Client: The target is the BRCT domain of DNA ligase from Borreliella afzelii: DENKLLVGKKFCITGSFNGYSRPIVIDKLENKGAIFKTCVTKGLDFLVVGEKAGTKLKKALNLNVKIMSFEDIKSYLD

The starting nanobody, numbered sequentially along its chain, is: EVQLVESGGGLVQPGGSLRLSCAASGFTISKYLMSWVRQAPGKGLEWIGVIPSEGETYYNPSLKSLVTISRDNSKNTLYLQMNSLRAEDTATYYCARGFFFGPPGSRDGLAIWGQGTTVTVSS

Modelled complex:
Amino acid sequence: DENKLLVGKKFCITGSFNGYSRPIVIDKLENKGAIFKTCVTKGLDFLVVGEKAGTKLKKALNLNVKIMSFEDIKSYLD
Amino acid sequence: EVQLVESGGGLVQPGGSLRLSCAASGFTISKYLMSWVRQAPGKGLEWIGVIPSEGETYYNPSLKSLVTISRDNSKNTLYLQMNSLRAEDTATYYCARGFFFGPPGSRDGLAIWGQGTTVTVSS
Repeated sequence: DENKLLVGKKFCITGSFNGYSRPIVIDKLENKGAIFKTCVTKGLDFLVVGEKAGTKLKKALNLNVKIMSFEDIKSYLD
Repeated sequence: EVQLVESGGGLVQPGGSLRLSCAASGFTISKYLMSWVRQAPGKGLEWIGVIPSEGETYYNPSLKSLVTISRDNSKNTLYLQMNSLRAEDTATYYCARGFFFGPPGSRDGLAIWGQGTTVTVSS
């Protein structure tokens, strides 16, 4: 159930993640079946936002891309 | 249990101002990106703005001059200040944890939404 929530979903990340490096966050989401993308485009399924998010957040808003806080997904990563 | 409860809606005259509140329980709003969205009768959802856990608040460019989002962490409450209201601002206003997803009117299982508070701008 929860292990299937992210399967096949395309994601990007922005900002910093207290307690986790960006490569670790990407790896954990990929282990749940998500697909990392380096850019925010219209077809992206969600953007994970950490602290001090940059221009990717603005782009996601303009493209109406789903945005979640790191806190929103932490329970699925551990 | 995680909840968001909007309040402060009502009838207001054109040109008027209104402050909406969104009381959160079951989680700490300062740790999450929070948003305000609205839906006018017969229309799709329109985002108003988002306030990240840290950093700048971002507003829909079409509404930027009319609205201000703020957060009072000691009360675990999100606010939407609206000024110079017009008839087209009549809508149900929702707060959300995260930024809403999908086609207008849809809500998915990862988004947490309030029940909404209705604002009517009419003389």

Consultant: All structures and outcomes here are computed predictions, with no experiment behind them.

Client: The first design is F101T in the binder's CDR3, where F101 only grazes target K66. What happens?

Consultant: It is predicted to improve binding greatly and becomes the template for further mutations. T101 rests against target N64, while binder Y32 and L33 gain contacts with target S69 and L57, respectively. The smaller side chain may let the binder settle closer.

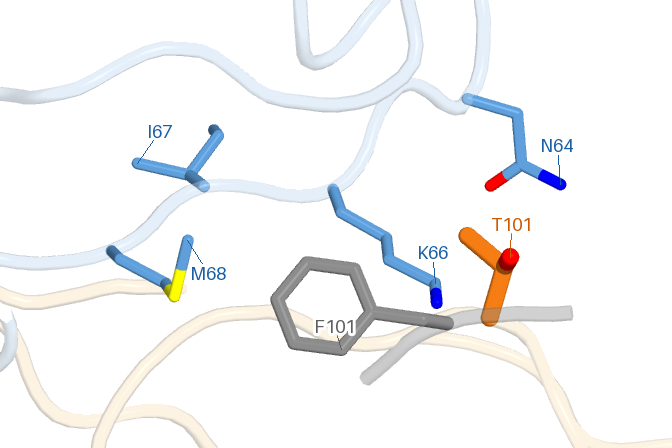
F101T near target N64, K66, I67 and M68, with the old side chain gray, the new one orange and target residues blue. The close-ups each come from a single predicted structure, whose polar contacts are dashed; only those that persist from model to model count as bonds in the text.

Client: What about F99L with F100L? F99 lies against target L61, N64, V65 and I67, and F100 against target K66 and M68.

Consultant: The predicted effect is negative. L99 keeps only target I67, including their backbone hydrogen bond, and L100 hardly reaches target K66. Leucines probably cover too little surface, though the two effects cannot be separated here.

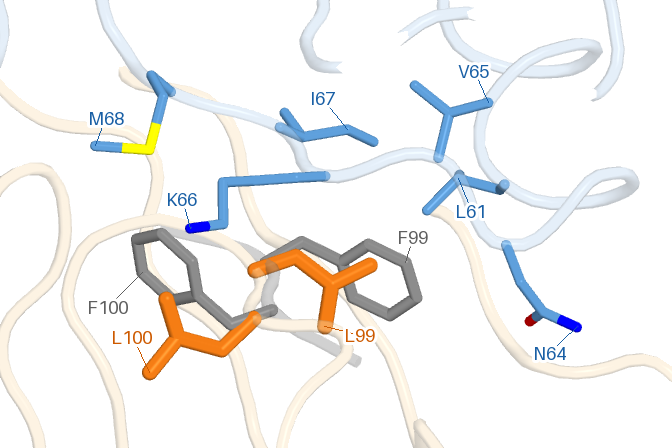
F99L and F100L beside target L61, K66, I67 and M68.

Client: And G109A, where the glycine just brushes target L5?

Consultant: Predicted binding is essentially unchanged, so the template keeps glycine. The added methyl meets target L5, apparently to little benefit here.

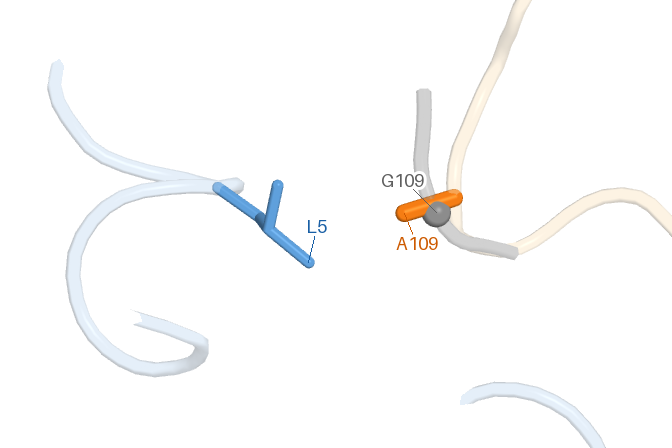
G109A beside target L5.

Client: How does F99I fare, replacing the ring that spans target L61 and I67?

Consultant: It is expected to hurt badly. No reliable bound arrangement emerges; perhaps a branched side chain cannot fill the flat ring's place.

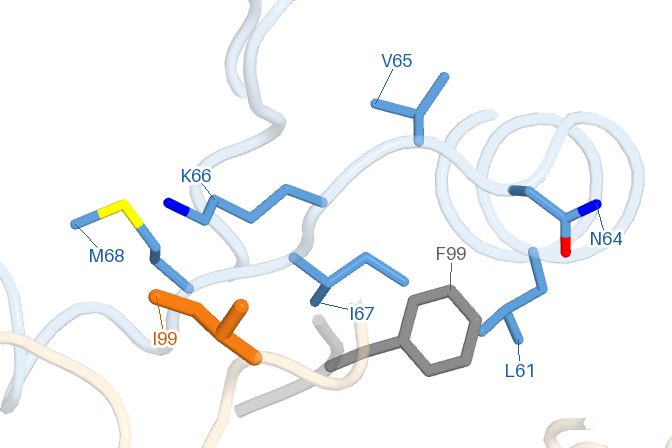
F99I with target L61, N64, V65 and I67.

Client: Suppose we pair E54D with L110F? E54 in CDR2 sits against the like-charged target E51, and L110 in CDR3 touches target M68.

Consultant: The pair is predicted to improve binding, and both mutations enter the template. F110 spreads over target L5, M68, I73 and Y76, while the shorter D54 only skims target E51, K52 and A53. Fuller hydrophobic packing, weaker repulsion or both could be responsible.

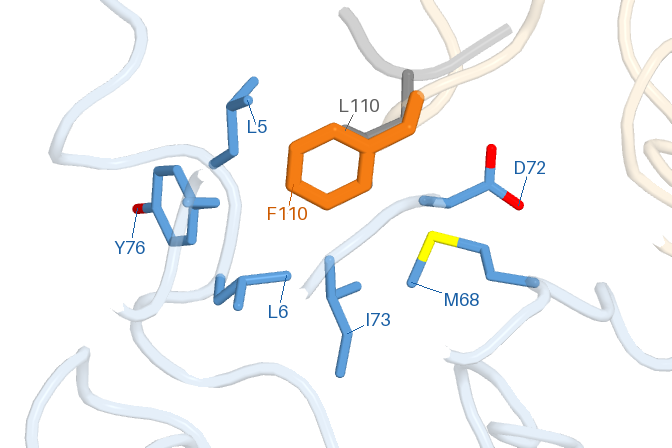
L110F among target L5, M68, I73 and Y76.

Client: What of L33I with S53D? L33 contacts target V49 and L57 and makes a backbone hydrogen bond to target S69; S53 hydrogen-bonds to target E51.

Consultant: The predicted effect is strongly negative. I33 loses target L57, and D53 puts a negative charge beside target E51 in place of the hydrogen bond. Either could be costly.

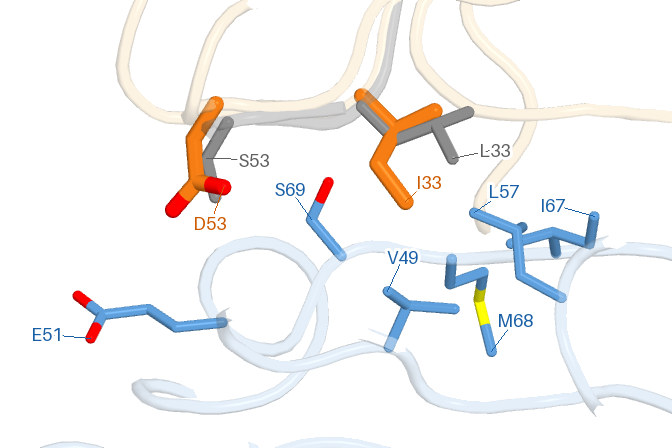
L33I and S53D near target V49, E51, L57 and S69.

Client: And F99I with D108S? F99 covers the target patch around L61, and D108 forms a salt bridge with target K66.

Consultant: This design is predicted to impair binding severely. I99 holds only target I67, the salt bridge disappears, and binder L33 loses its bond to target S69. Since F99I alone is damaging on the earlier template, the share due to D108S is unclear.

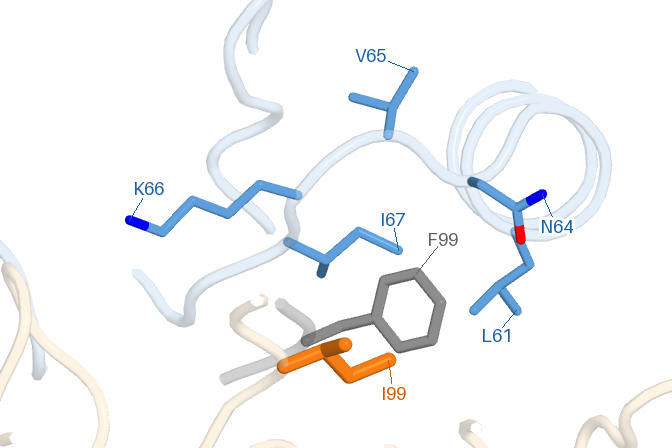
F99I beside target L61, V65, K66 and I67.

Client: In CDR1, K31 grazes target S69 and E71, while Y32 lies against both and target D72. What do K31R and Y32W do?

Consultant: Together they are expected to hurt considerably. R31 remains peripheral, W32 loses target S69, and binder F100 leaves target M68. The bulkier ring may shift the binder, but it is not assessed alone.

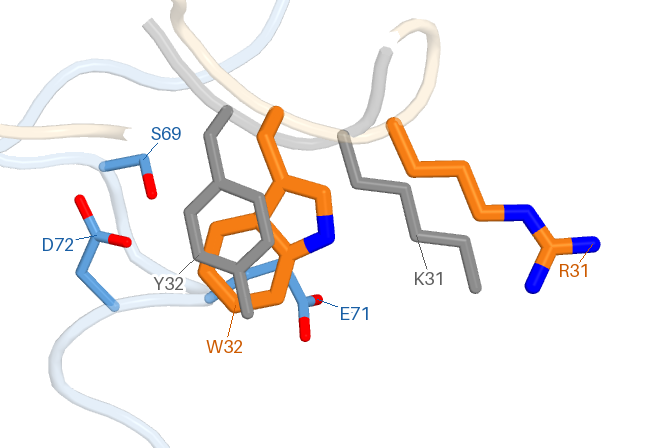
Y32W and K31R near target S69, E71 and D72.

Client: How about L33Y, at the leucine touching target V49 and L57?

Consultant: The predicted effect is large and negative. The binder has no dependable placement, so crowding by the larger tyrosine is only a plausible guess.

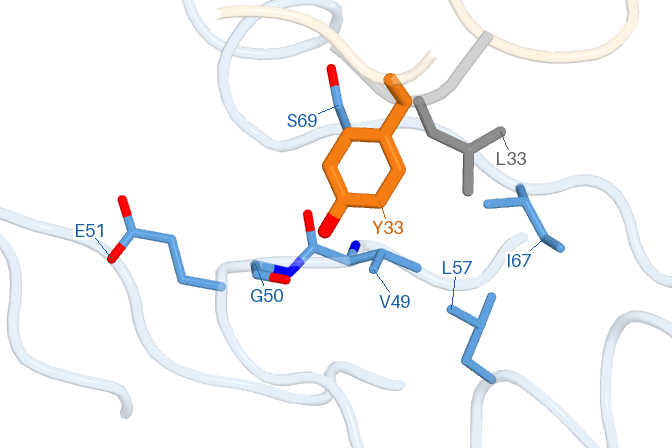
L33Y with target V49, L57 and S69.

Client: What does F99L do alone, given the ring's contacts with target L61, N64, V65 and I67?

Consultant: It is predicted to impair binding sharply. Only target I67 stays in contact, and binder F100, T101 and D108 lose their hold on target M68, N64 and K66, respectively. The ring seems to position much of CDR3.

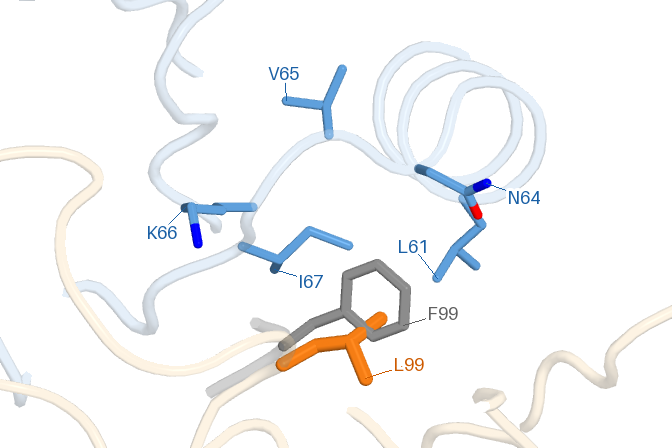
F99L beside target L61, N64, V65 and I67.

Client: V50 in CDR2 touches target L61. What about V50F?

Consultant: That is expected to hurt a great deal. No convincing complex results, possibly because the space beside target L61 cannot take a ring.

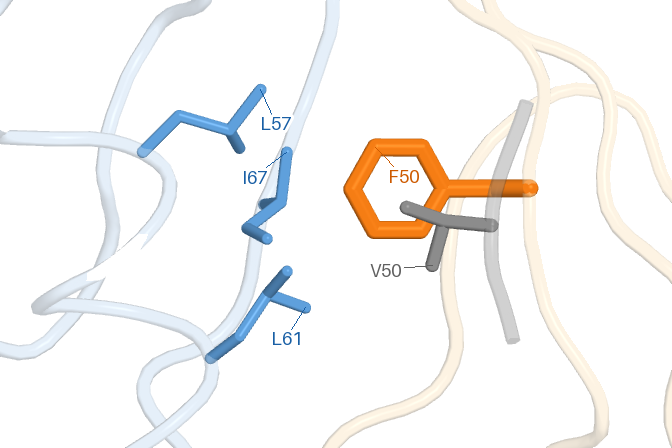
V50F with target L57, L61 and I67.

Client: And K31L with Y32N, changing the peripheral lysine and the tyrosine on target S69, E71 and D72?

Consultant: The predicted effect is heavily negative. L31 makes no lasting contact, and N32 hydrogen-bonds to target S69 but leaves target D72. Binder L33 loses its own bond to that serine, and binder F110 loses target I73. The new bond apparently cannot offset these losses.

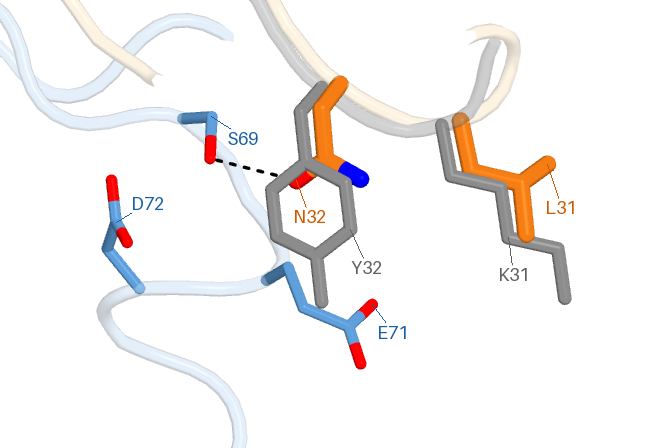
Y32N and K31L near target S69, E71 and D72.

Client: Binder Y58 leans on target L57 and L61. How does Y58N do?

Consultant: The predicted effect is about neutral, and the template keeps tyrosine. N58 retains target L61 and trades target L57 for a hydrogen bond to target K58, probably an even exchange.

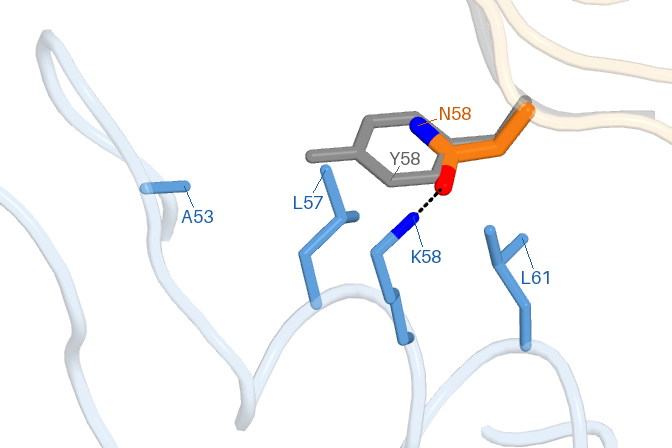
Y58N beside target L57, K58 and L61.

Client: What about D54N with F110N? D54 skims the target loop around K52, and F110 covers target L5, M68, I73 and Y76.

Consultant: The combination is predicted to impair binding. N54 stays marginal, N110 keeps only target M68, and binder F100 loses that methionine. A small polar residue likely suits this hydrophobic patch poorly, although D54N may contribute.

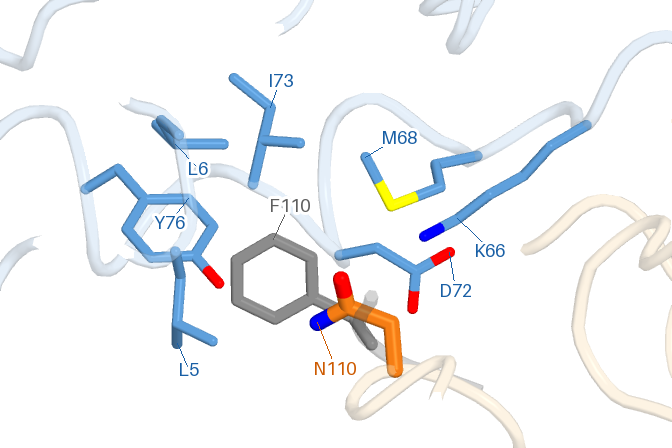
F110N among target L5, M68, I73 and Y76.

Client: F99W puts a different aromatic against target L61, N64, V65 and I67. What follows?

Consultant: It is expected to hurt greatly. W99 keeps those contacts and the binder gains others, while binder F100 loses target M68. The contacts do not readily explain so large an effect; the bigger ring may strain the loop.

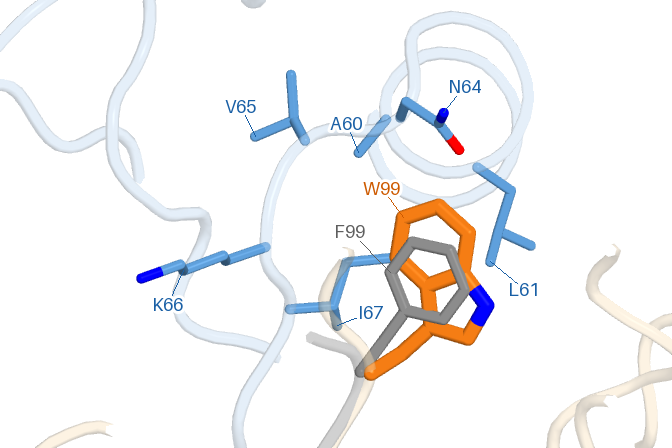
F99W beside target L61, N64, V65 and I67.

Client: And V50N, at the valine against target L61?

Consultant: The predicted effect is again very negative, with no trustworthy bound structure. Burying a polar amide against leucine is probably unfavorable.

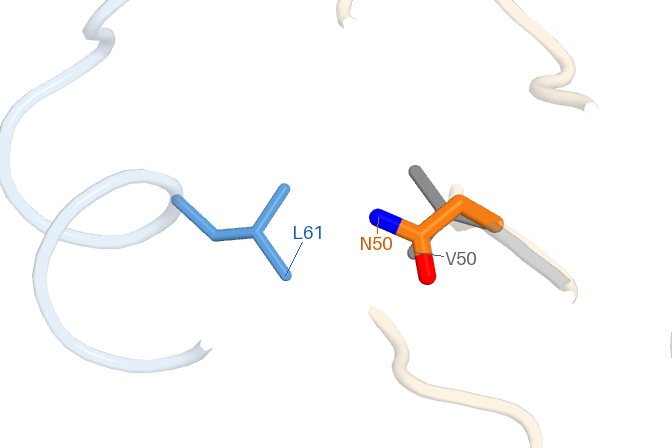
V50N near target L61, with the variant laid onto the earlier design's pose.

Client: What does G109A do on the current template, where the glycine still barely reaches target L5?

Consultant: Here it is expected to help, and it joins the template. A109 contacts target L5 as before, so that contact alone does not explain the difference. Neighboring binder F110 now also touches this leucine and may make the methyl more useful.

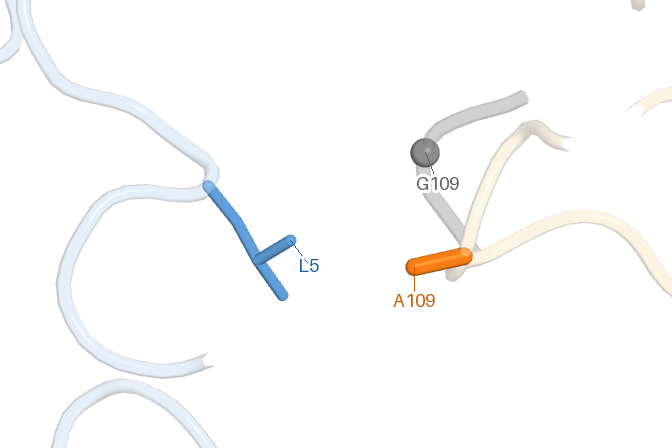
G109A beside target L5, with the old binder laid onto the new pose.

Client: Which design is best overall?

Consultant: The one carrying E54D, F101T, G109A and L110F, which is predicted to improve binding greatly over the start: EVQLVESGGGLVQPGGSLRLSCAASGFTISKYLMSWVRQAPGKGLEWIGVIPSDGETYYNPSLKSLVTISRDNSKNTLYLQMNSLRAEDTATYYCARGFFTGPPGSRDAFAIWGQGTTVTVSS

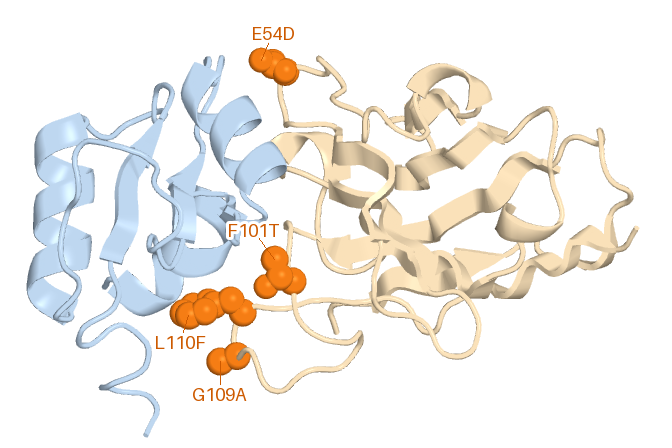
The whole final complex, with the target pale blue, the binder pale orange and side chains that differ from the start as orange spheres.

Client: So what does this target want from a binder?

Consultant: The predictions favor phenylalanine at binder position 99, covering target L61, N64, V65 and I67 and pairing its backbone with the last; leucine, isoleucine and tryptophan all fall well short. They also favor compact hydrophobic residues at binder V50 and L33, and threonine over phenylalanine at 101. Binder position 58 tolerates tyrosine or asparagine.

With less certainty, because these mutations come in pairs, they favor aromatics at binder 32, 100 and 110, the last filling the target's L5, M68, I73 and Y76 patch. Binder A109 is expected to help once D54 and F110 are present. The best model also has salt bridges from binder R97 to target D72 and binder D108 to target K66, plus a hydrogen bond from binder S53 to target E51.

The predictions argue against large rings at binder 33 and 50, asparagine at 50 and probably 110, and, more tentatively, acidic side chains pressed against target E51.